# Antibody substitutions against a flagellum-specific ATP synthase

The target was the flagellum-specific ATP synthase of Escherichia, possibly a single domain of it.

Target sequence: MTALISEQHYARVRTFKQLLSSFQRNRDLVSVGAYAKGSDPMLDKAIALWPQLEGYLQQGIFERADWEASLQGLERIFPTVS

Starting antibody Fv, numbered sequentially along each chain: VH: QVQLVQSGAEVKKPGESVKVSCKASGYSFFFLAIHWVRQAPGQGLEWMGWIDLDKGKTQYNEKFKGRVTITADKSTSTAYMELSSLRSEDTAVYYCARKLQGFDYWGQGTTVTVSS VL: DIQMTQSPSSLSASVGDRVTITCKASQNIKNQLAWYQQKPGKAPKLLISSADTLQSGVPSRFSGSGSGTDFTLTISSLQPEDFATYFCQQHKSKNWTFGQGTKVEIK

Structure prediction before any mutation:
């Protein structure tokens, strides 16, 4: 049933957006490499996943509205939804 | 696929200036600063400065302040490092690098030789 | 500036050996330490950040430990491609200073 897959996908999208938002709010510190790991759990997660998040953004998957590519891409970044 | 590609080797005389370029691809230029790090022959690595390309803010190692200028061109995704009043002690390989925690991506390096 | 002192400055080892390199900071840097590998003519390669966080694509035989001022890089079973120079680097504060390096040579 596609309903379960859709719920997991939206959860992954929500997590993706939360991590990007945390990165952006702290951009001045993070962008120059001055952030100390352990200070903020959300930001720690965003930084740890940054290579994958950055790769996903560069592919432009959201801009193309390709549902299956978006689902697979986010699944690689977030294999478990929590 | 972050890549940092630098300009070619330079040979200079004392008192001259050198300008090294670093073209970034495969990453969001607006998210992370470009750092410059050098390595003299047989020596360790020495941080020189960075540029935040969103606002053009820079910081320099005080050792080089007054002689180093770091600039960028957003339209070409290229950062530049210019070192003036060159001395023989400035002979080194010059790297551009991205820093997230440590320096996770590096350019291939640009050898600058300063000799009479 | 935070000074970073590595030891030893060089060591000789055989393939399969366990190799330990230490790094000492002149002041408390918490966990903000990175390790790099550099081969002749090449840029440094980041192995470990935040004292113990292994970079993607780095073999699991590399590990880091320590906090505060005393840090260790361990190679559990040295491979032929691991003969290189290793640098530590504090990433707590500007000027992001580096150790002077440890050359790992074939015995």
């Amino acid at each position: 049933m596609t309903a379960l897959i859709s719920e997991q996908h939206y959860a992954r999208v929500r997590t993706f957006k939360q991590l990007l938002s945390s990165f952006q709010r702290n951009r001045d510190l993070v962008s120059v490499g001055a952030y100390a790991k352990g200070s903020d759990p959300m930001l720690d997660k965003a930084i740890a996943l940054w290579p994958q998040l950055e790769g996903y953004l560069q592919q432009g998957i959201f801009e193309r509205a390709d549902w299956e590519a978006s689902l697979q891409g986010l699944e690689r970044i977030f294999p478990t939804v929590s | 696929q972050v890549q940092l590609v630098q300009s070619g080797a330079e040979v200079k005389k004392p008192g001259e200036s050198v300008k090294v370029s670093c073209k970034a691809s495969g990453y969001s230029f607006f998210f992370l600063a470009i750092h410059w790090v050098r390595q003299a022959p047989g020596q360790g690595l020495e941080w020189m400065g960075w540029i935040d390309l969103d606002k053009g803010k820079t910081q320099y190692n005080e050792k080089f302040k007054g002689r180093v200028t770091i600039t960028a061109d957003k339209s070409t995704s290229t950062a530049y490092m210019e070192l003036s009043s060159l001395r023989s002690e400035d002979t080194a390989v010059y790297y551009c690098a991205r820093k997230l925690q440590g320096f996770d991506y590096w350019g291939q390096g640009t050898t600058v030789t300063v000799s009479s | 500036d935070i000074q970073m002192t590595q030891s030893p400055s060089s060591l000789s080892a055989s393939v399969g050996d366990r190799v330990t390199i230490t790094c000492k900071a002149s002041q408390n840097i918490k966990n903000q330490l990175a390790w790099y590998q550099q081969k002749p003519g090449k840029a440094p390669k980041l192995l470990i950040s935040s004292a113990d966080t292994l970079q993607s694509g780095v073999p699991s035989r590399f590990s880091g430990s320590g906090s505060g001022t005393d840090f260790t890089l361990t190679i559990s079973s040295l491979q032929p491609e691991d003969f290189a120079t290793y640098f530590c680097q504090q990433h707590k504060s500007k000027n992001w200073t580096f150790g002077q390096g440890t050359k790992v040579e074939i015995k």

All structures and changes in binding described here were computed, not measured.

1. The first trial combined heavy-chain Phe30Leu with light-chain Ser50Leu. The phenylalanine's backbone had hydrogen-bonded to target Arg27, and the serine had rested against target Lys37. With both substitutions made, predicted recognition of the target deteriorated. The variant could not be placed reliably on the target, so no contacts explained the loss, and the starting design remained the current lead.

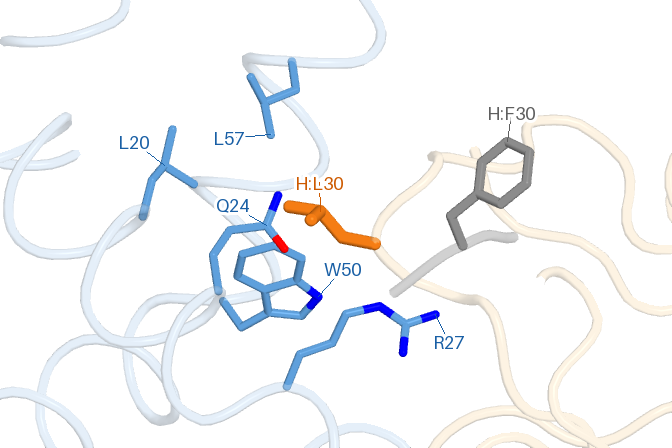
Heavy-chain Phe30Leu, overlaid on the earlier pose near target Leu20, Gln24 and Arg27, with the old side chain gray, the new one orange and target residues blue. In every panel, a dashed line is a polar contact in that particular model; the text follows the consensus of the predictions, so the two can differ.

2. Heavy-chain Leu100Ile, in CDR-H3, was paired with light-chain His91Ser. The leucine had lain against target Phe23, Ile47 and Trp50, while the histidine only grazed target Gly33. The variant was predicted to associate more readily and became the current lead. The isoleucine retained just the Trp50 contact, and the serine had no steady partner. Elsewhere, heavy-chain Ser28 and Phe29 gained hydrogen bonds to target Glu54 as heavy-chain Arg98 lost its salt bridge there, and heavy-chain Phe30 reached target Phe23. The benefit may therefore have come from a resettling of CDR-H1.

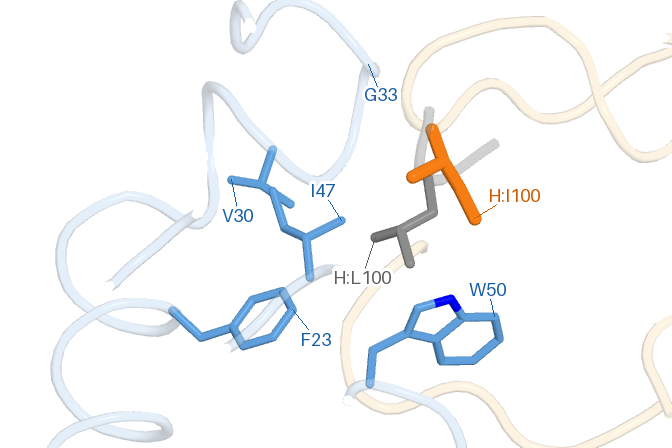
Heavy-chain Leu100Ile beside target Phe23, Ile47 and Trp50.

3. Four heavy-chain substitutions came together: Ala33Tyr, His35Trp, Asp54Lys and Lys55Asn. Ala33 had touched target Val32, and His35 had hydrogen-bonded to its backbone. Asp54 had formed a salt bridge with target Arg27, and Lys55 one with target Asp28, although it also lay near the like-charged Arg27. The set yielded a binder expected to grip more firmly, and all four were carried forward. In a shifted pose, Tyr33 hydrogen-bonded to target Asp28 and covered Asp28, Ser31 and Val32, while Trp35 bonded to the target Ser31 backbone and pressed on Val32. Lys54 lay against target Arg27, and Asn55 made no lasting contact. The two aromatics, each offering a broad face and a hydrogen-bond donor, plausibly outweighed the lost salt bridges, though neither was tested alone.

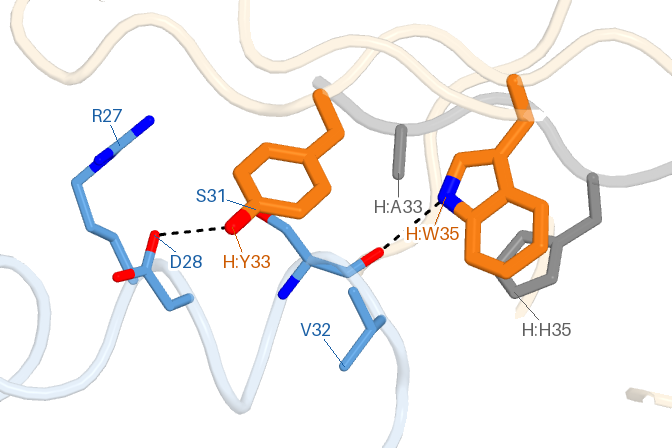
Heavy-chain Ala33Tyr and His35Trp with target Arg27, Asp28, Ser31 and Val32.

4. Heavy-chain Phe30Asn and Phe31Gln were joined by light-chain Asn31Tyr and Ser50Trp. Both phenylalanines had bonded through their backbones to target Arg27, and Phe30 also touched target Leu20 and Gln24. Light-chain Asn31 had bonded to the backbone of target Lys37, against which Ser50 rested. Modelled binding was looser than for the current lead. Heavy-chain Gln31 kept its backbone bond, but heavy-chain Asn30 and light-chain Tyr31 found no steady partners. The new light-chain tryptophan spread over target Tyr35, Lys37 and Ile47, apparently without making up for the losses.

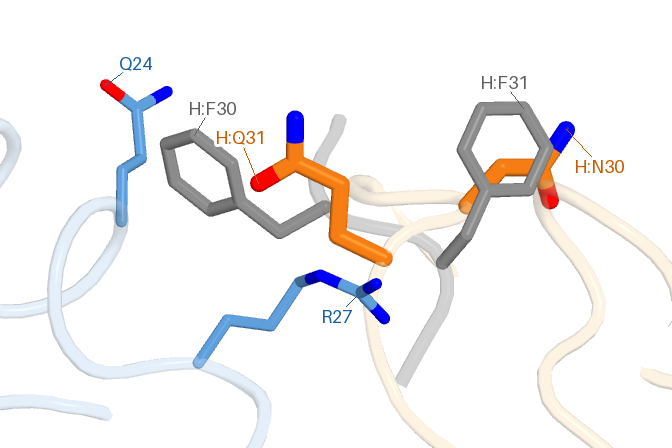
Heavy-chain Phe30Asn and Phe31Gln near target Gln24 and Arg27, with the old binder overlaid on the new pose.

5. This trial made heavy-chain Phe30Tyr and Tyr33Gly. Phe30 had contacted target Leu20, Gln24 and Arg27, and Tyr33 had spanned target Asp28, Ser31 and Val32. Introducing the pair lowered predicted affinity sharply. Tyr30 kept only the backbone bond to Arg27, the glycine held no contact, and heavy-chain Trp35 lost its bond to target Ser31. Removing the ring at position 33 probably left a gap that unsettled its neighbors.

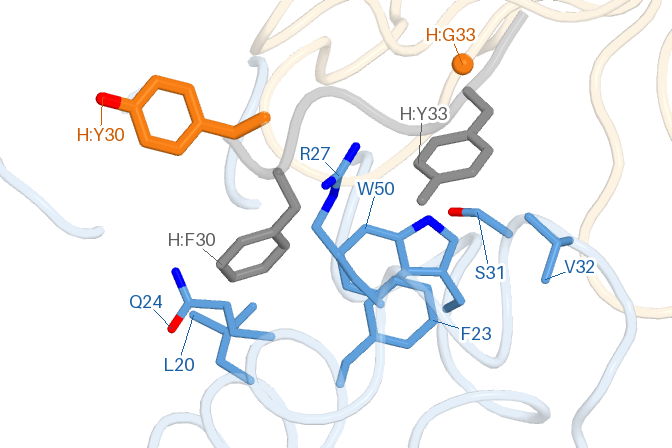
Heavy-chain Phe30Tyr and Tyr33Gly with target Gln24, Arg27, Ser31 and Val32.

6. Heavy-chain Trp35Gln was combined with light-chain Ser50Tyr. The tryptophan had engaged target Ser31 and Val32, and the serine target Lys37. In the prediction, the variant seemed to bind far less strongly than the current lead, and no dependable pose emerged. Glutamine can donate a hydrogen bond but lacks the flat indole face that met Val32. That was one possible cause, and the added light-chain bulk another.

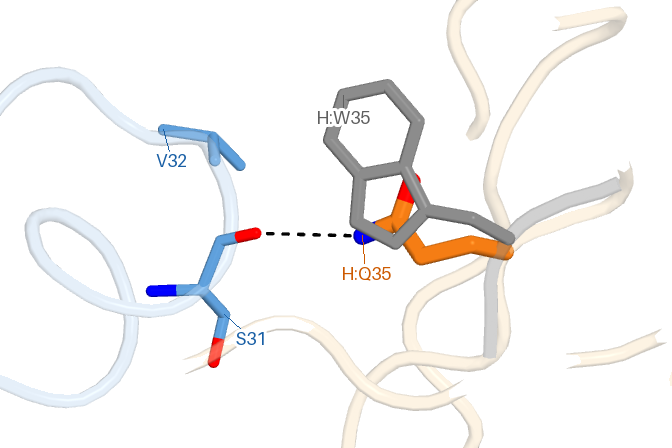
Heavy-chain Trp35Gln beside target Ser31 and Val32.

7. Heavy-chain Gly26Asn, Tyr27His and Tyr33Glu accompanied light-chain Ser91Asp. The Gly26 backbone had bonded to target Gln58, which Tyr27 only brushed. Tyr33 had bonded to target Asp28, and Ser91 had touched target Gly33. Once these were made, computed recognition deteriorated severely, leaving no trustworthy pose. A glutamate at heavy-chain position 33 would be expected to repel target Asp28, although the other three substitutions may have contributed.

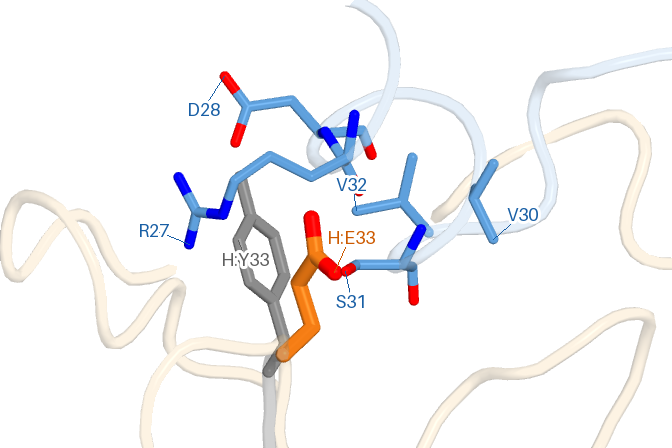
Heavy-chain Tyr33Glu, overlaid on the earlier pose near target Asp28, Ser31 and Val32.

8. Heavy-chain Phe31Tyr and Lys54Arg altered two neighbors of target Arg27, the first bonded to it through the backbone and the second lying against it. This variant was predicted to associate less readily than the current lead. Tyr31 made only glancing contact with Arg27, while Arg54 brought its positive charge close to it. Heavy-chain Asp52 lost its salt bridge to Arg27, and heavy-chain Phe30 its backbone bond. Seemingly conservative substitutions had thus disturbed the network around the target arginine, perhaps partly through repulsion.

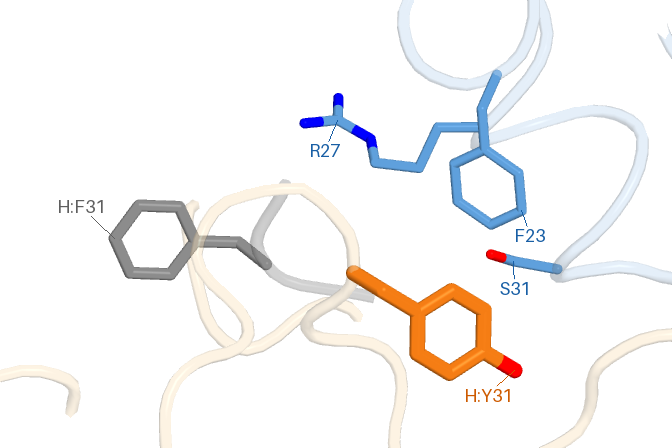
Heavy-chain Phe31Tyr and Lys54Arg's neighborhood, showing the position 31 substitution with target Phe23, Arg27 and Ser31.

9. Heavy-chain Leu32Gln and Tyr33Phe replaced a leucine that lay on target Phe23 and the tyrosine that bonded to target Asp28. They yielded a binder with a much weaker predicted grip. Phe33 still covered target Ser31 and Val32 but, lacking a hydroxyl, no longer held Asp28. Gln32 bonded to Asp28 instead and left Phe23, and heavy-chain Phe30, Trp35 and Lys54 each lost an interaction. A bond to Asp28 from another position evidently did not compensate for the lost hydroxyl and nonpolar contact.

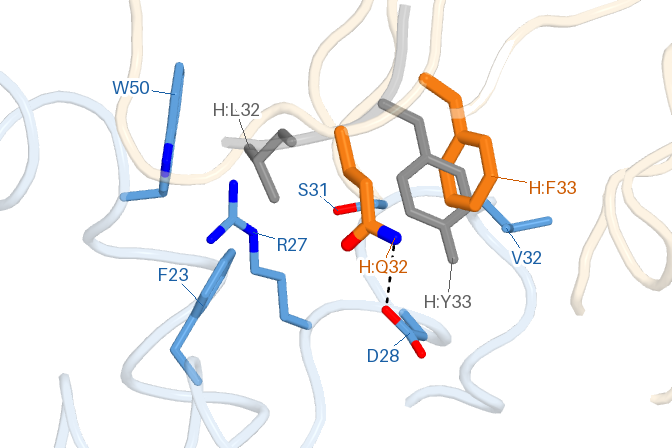
Heavy-chain Leu32Gln and Tyr33Phe with target Phe23, Asp28, Ser31 and Val32.

10. Heavy-chain Phe30Ile was paired with heavy-chain Arg98Lys. Phe30 had contacted target Leu20, Gln24 and Arg27, and in the current lead Arg98 again formed a salt bridge with target Glu54. For this pair, modelled binding was far looser, with no reliable placement on the target. Lysine preserves the charge but not arginine's reach or its paired hydrogen-bond donors, which may have mattered, though the isoleucine could equally have been responsible.

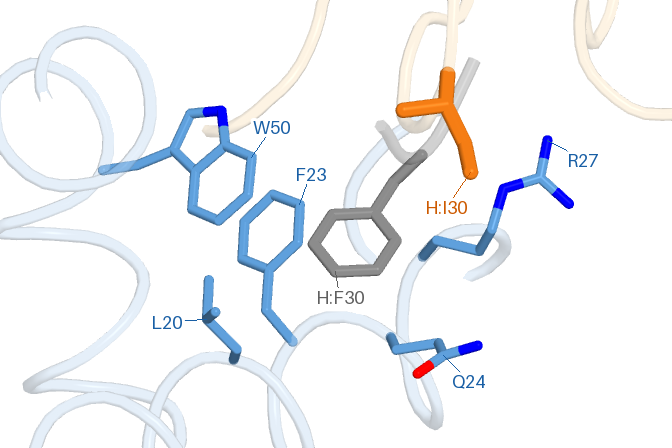
Heavy-chain Phe30Ile, overlaid on the earlier pose near target Leu20, Gln24 and Arg27.

11. Heavy-chain Tyr33Phe and Arg98Lys were combined with light-chain Ser50Asp and Ser91Tyr. The original residues had contacted target Asp28, Glu54, Lys37 and Gly33, respectively. Introducing all four greatly lowered predicted affinity, and the pose was uncertain. Both heavy-chain substitutions had already appeared in much weaker variants, so little could be inferred about the light-chain pair.

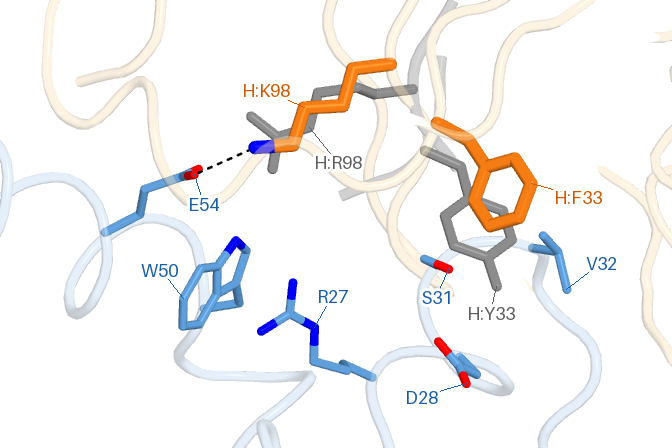
Heavy-chain Tyr33Phe and Arg98Lys with target Asp28, Ser31, Val32 and Glu54.

12. Heavy-chain Phe30Thr and Lys54Tyr changed two residues that contacted target Arg27, the phenylalanine also touching target Leu20 and Gln24. The variant appeared, by prediction, to bind about as strongly as the current lead, which was retained. Both new residues merely skimmed Arg27, while heavy-chain Gln101 gained contact with target Gly33. This suggested that neither the ring at position 30 nor the charge at position 54 was indispensable.

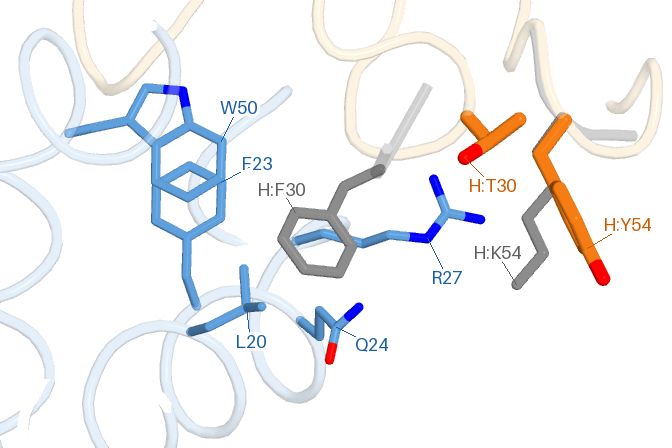
Heavy-chain Phe30Thr and Lys54Tyr near target Leu20, Gln24 and Arg27.

13. The heavy chain received Asp52Asn, Arg98Lys, Ile100Leu and Tyr105Ile. Asp52 had formed a salt bridge with target Arg27 while lying near the like-charged Asp28, and Arg98 had paired with target Glu54. Ile100 had rested on target Trp50, and Tyr105 had scarcely reached target Pro51. With these made, predicted recognition fell steeply, and no credible pose remained. Neutralizing one salt-bridge partner while shortening another was a plausible, unproven cause.

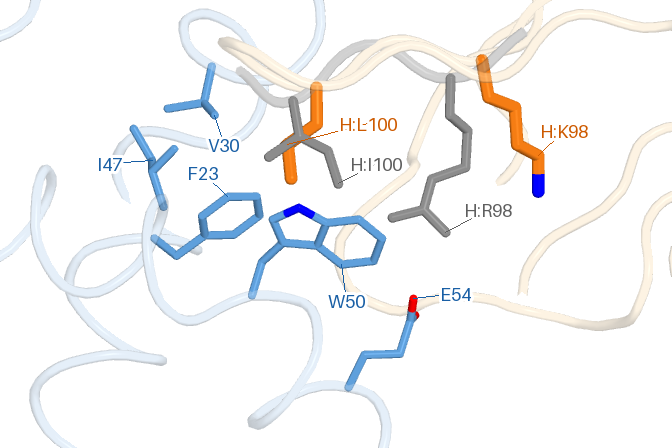
Heavy-chain Ile100Leu and Arg98Lys with target Phe23, Trp50 and Glu54.

14. Heavy-chain Phe30Thr and Lys54Tyr, both beside target Arg27, returned with heavy-chain Tyr33Ala and light-chain Asn31Glu. Tyr33 had covered target Asp28, Ser31 and Val32, and Asn31 had bonded to the target Lys37 backbone. The variant was expected to associate far less readily than the current lead. Thr30 lay against target Phe23, Arg27 and Trp50, and Tyr54 against Arg27, but Ala33 only brushed Ser31 and the light-chain glutamate had no stable contact. Since the first two substitutions had been neutral in trial 12, the loss probably arose from the missing tyrosine, the glutamate, or both. Glutamate's side chain cannot replace an amide as a donor to a backbone carbonyl.

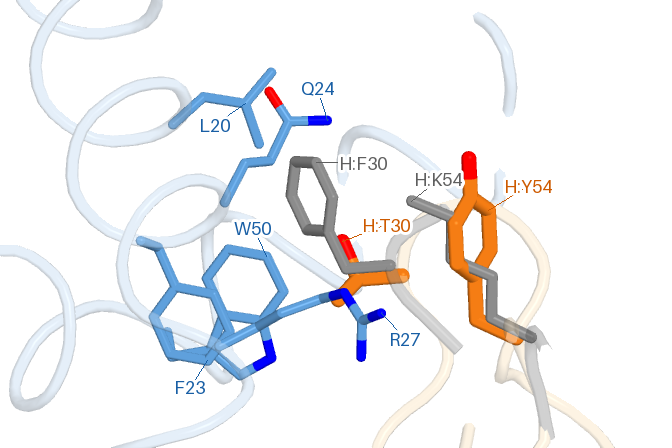
Heavy-chain Phe30Thr and Lys54Tyr with target Phe23, Arg27 and Trp50.

15. Heavy-chain Lys99Val was paired with light-chain Ser91Asn. The lysine had lain along target Val32 and Gly33, and the serine against Gly33. The pair yielded a binder modelled to grip much less firmly. Val99 made only marginal contact with target Val30 and Ser31. Asn91 gained a bond to the Gly33 backbone, but light-chain Gln32 lost its own. A short, branched valine probably could not reproduce the lysine's reach, while the asparagine may only have displaced an existing bond.

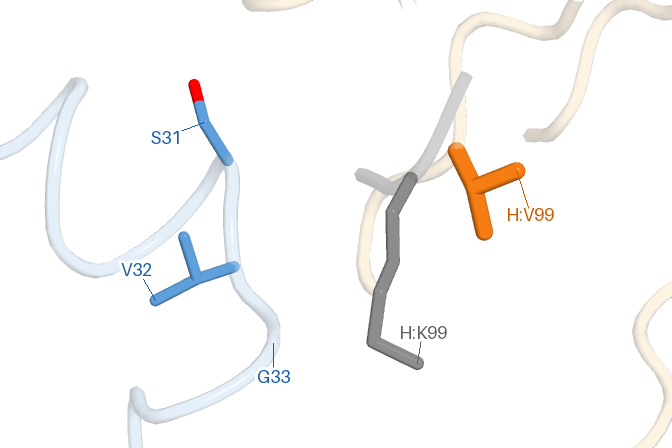
Heavy-chain Lys99Val beside target Ser31, Val32 and Gly33.

16. Heavy-chain Phe30Thr was combined with light-chain Gln32Asn. Phe30 had contacted target Leu20, Gln24 and Arg27, while the glutamine had bonded to the target Gly33 backbone and touched Ala36. Predicted binding was tighter, and the variant became the current lead. Thr30 preserved the backbone bond to Arg27, and Asn32 bonded to the backbones of target Gly33, Ala34 and Tyr35. Heavy-chain Gln101 exchanged contact with target Ile47 for Gly33. The shorter amide seemed to fit this target loop better, a reading supported, though not proved, by the neutral result with Thr30 in trial 12.

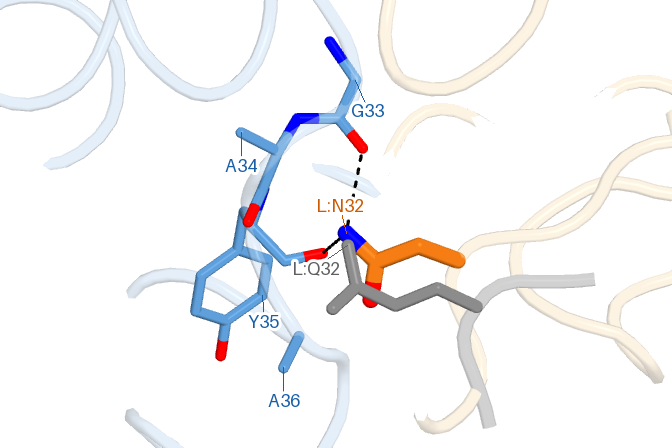
Light-chain Gln32Asn with target Gly33, Ala34, Tyr35 and Ala36.

The design from trial 16 was the best overall. It carried heavy-chain Phe30Thr, Ala33Tyr, His35Trp, Asp54Lys, Lys55Asn and Leu100Ile, with light-chain Gln32Asn and His91Ser. It was predicted to bind far better than the starting design, with moderate confidence in the modelled interface.

Final sequence: VH: QVQLVQSGAEVKKPGESVKVSCKASGYSFTFLYIWWVRQAPGQGLEWMGWIDLKNGKTQYNEKFKGRVTITADKSTSTAYMELSSLRSEDTAVYYCARKIQGFDYWGQGTTVTVSS VL: DIQMTQSPSSLSASVGDRVTITCKASQNIKNNLAWYQQKPGKAPKLLISSADTLQSGVPSRFSGSGSGTDFTLTISSLQPEDFATYFCQQSKSKNWTFGQGTKVEIK

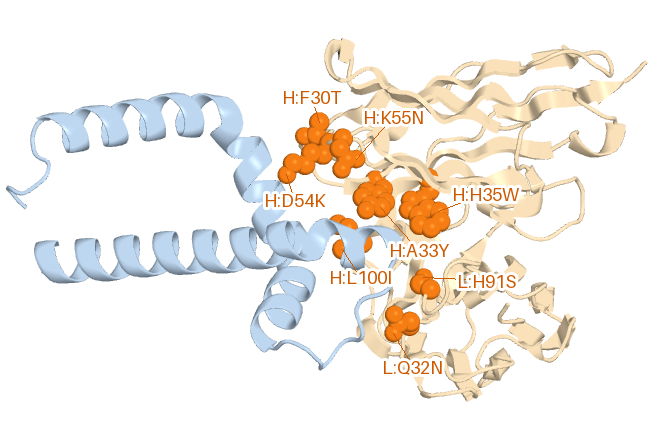
The whole final complex, with the target pale blue, the binder pale orange and side chains that differ from the start shown as orange spheres.

The predictions favored hydrogen-bonding aromatics over target Asp28, Ser31 and Val32, namely tyrosine at heavy-chain position 33 and tryptophan at 35, with the long Lys99 alongside. They favored nonpolar heavy-chain Phe31, Leu32 and Ile100 around target Phe23 and Trp50, and salt bridges from heavy-chain Asp52 to target Arg27 and from heavy-chain Arg98 to target Glu54. Heavy-chain position 30 bonded through its backbone and accepted threonine. Along the target loop from Gly33 to Lys37, they favored compact polar residues: asparagines at light-chain positions 31 and 32 to bond to its backbone, and serines at 50 and 91.

The predictions disfavored variants that replaced heavy-chain Tyr33 or Trp35, shortened heavy-chain Arg98 or Lys99, put arginine beside target Arg27, or enlarged the two light-chain serines. Because every trial combined substitutions, these preferences remained inferences about the individual positions.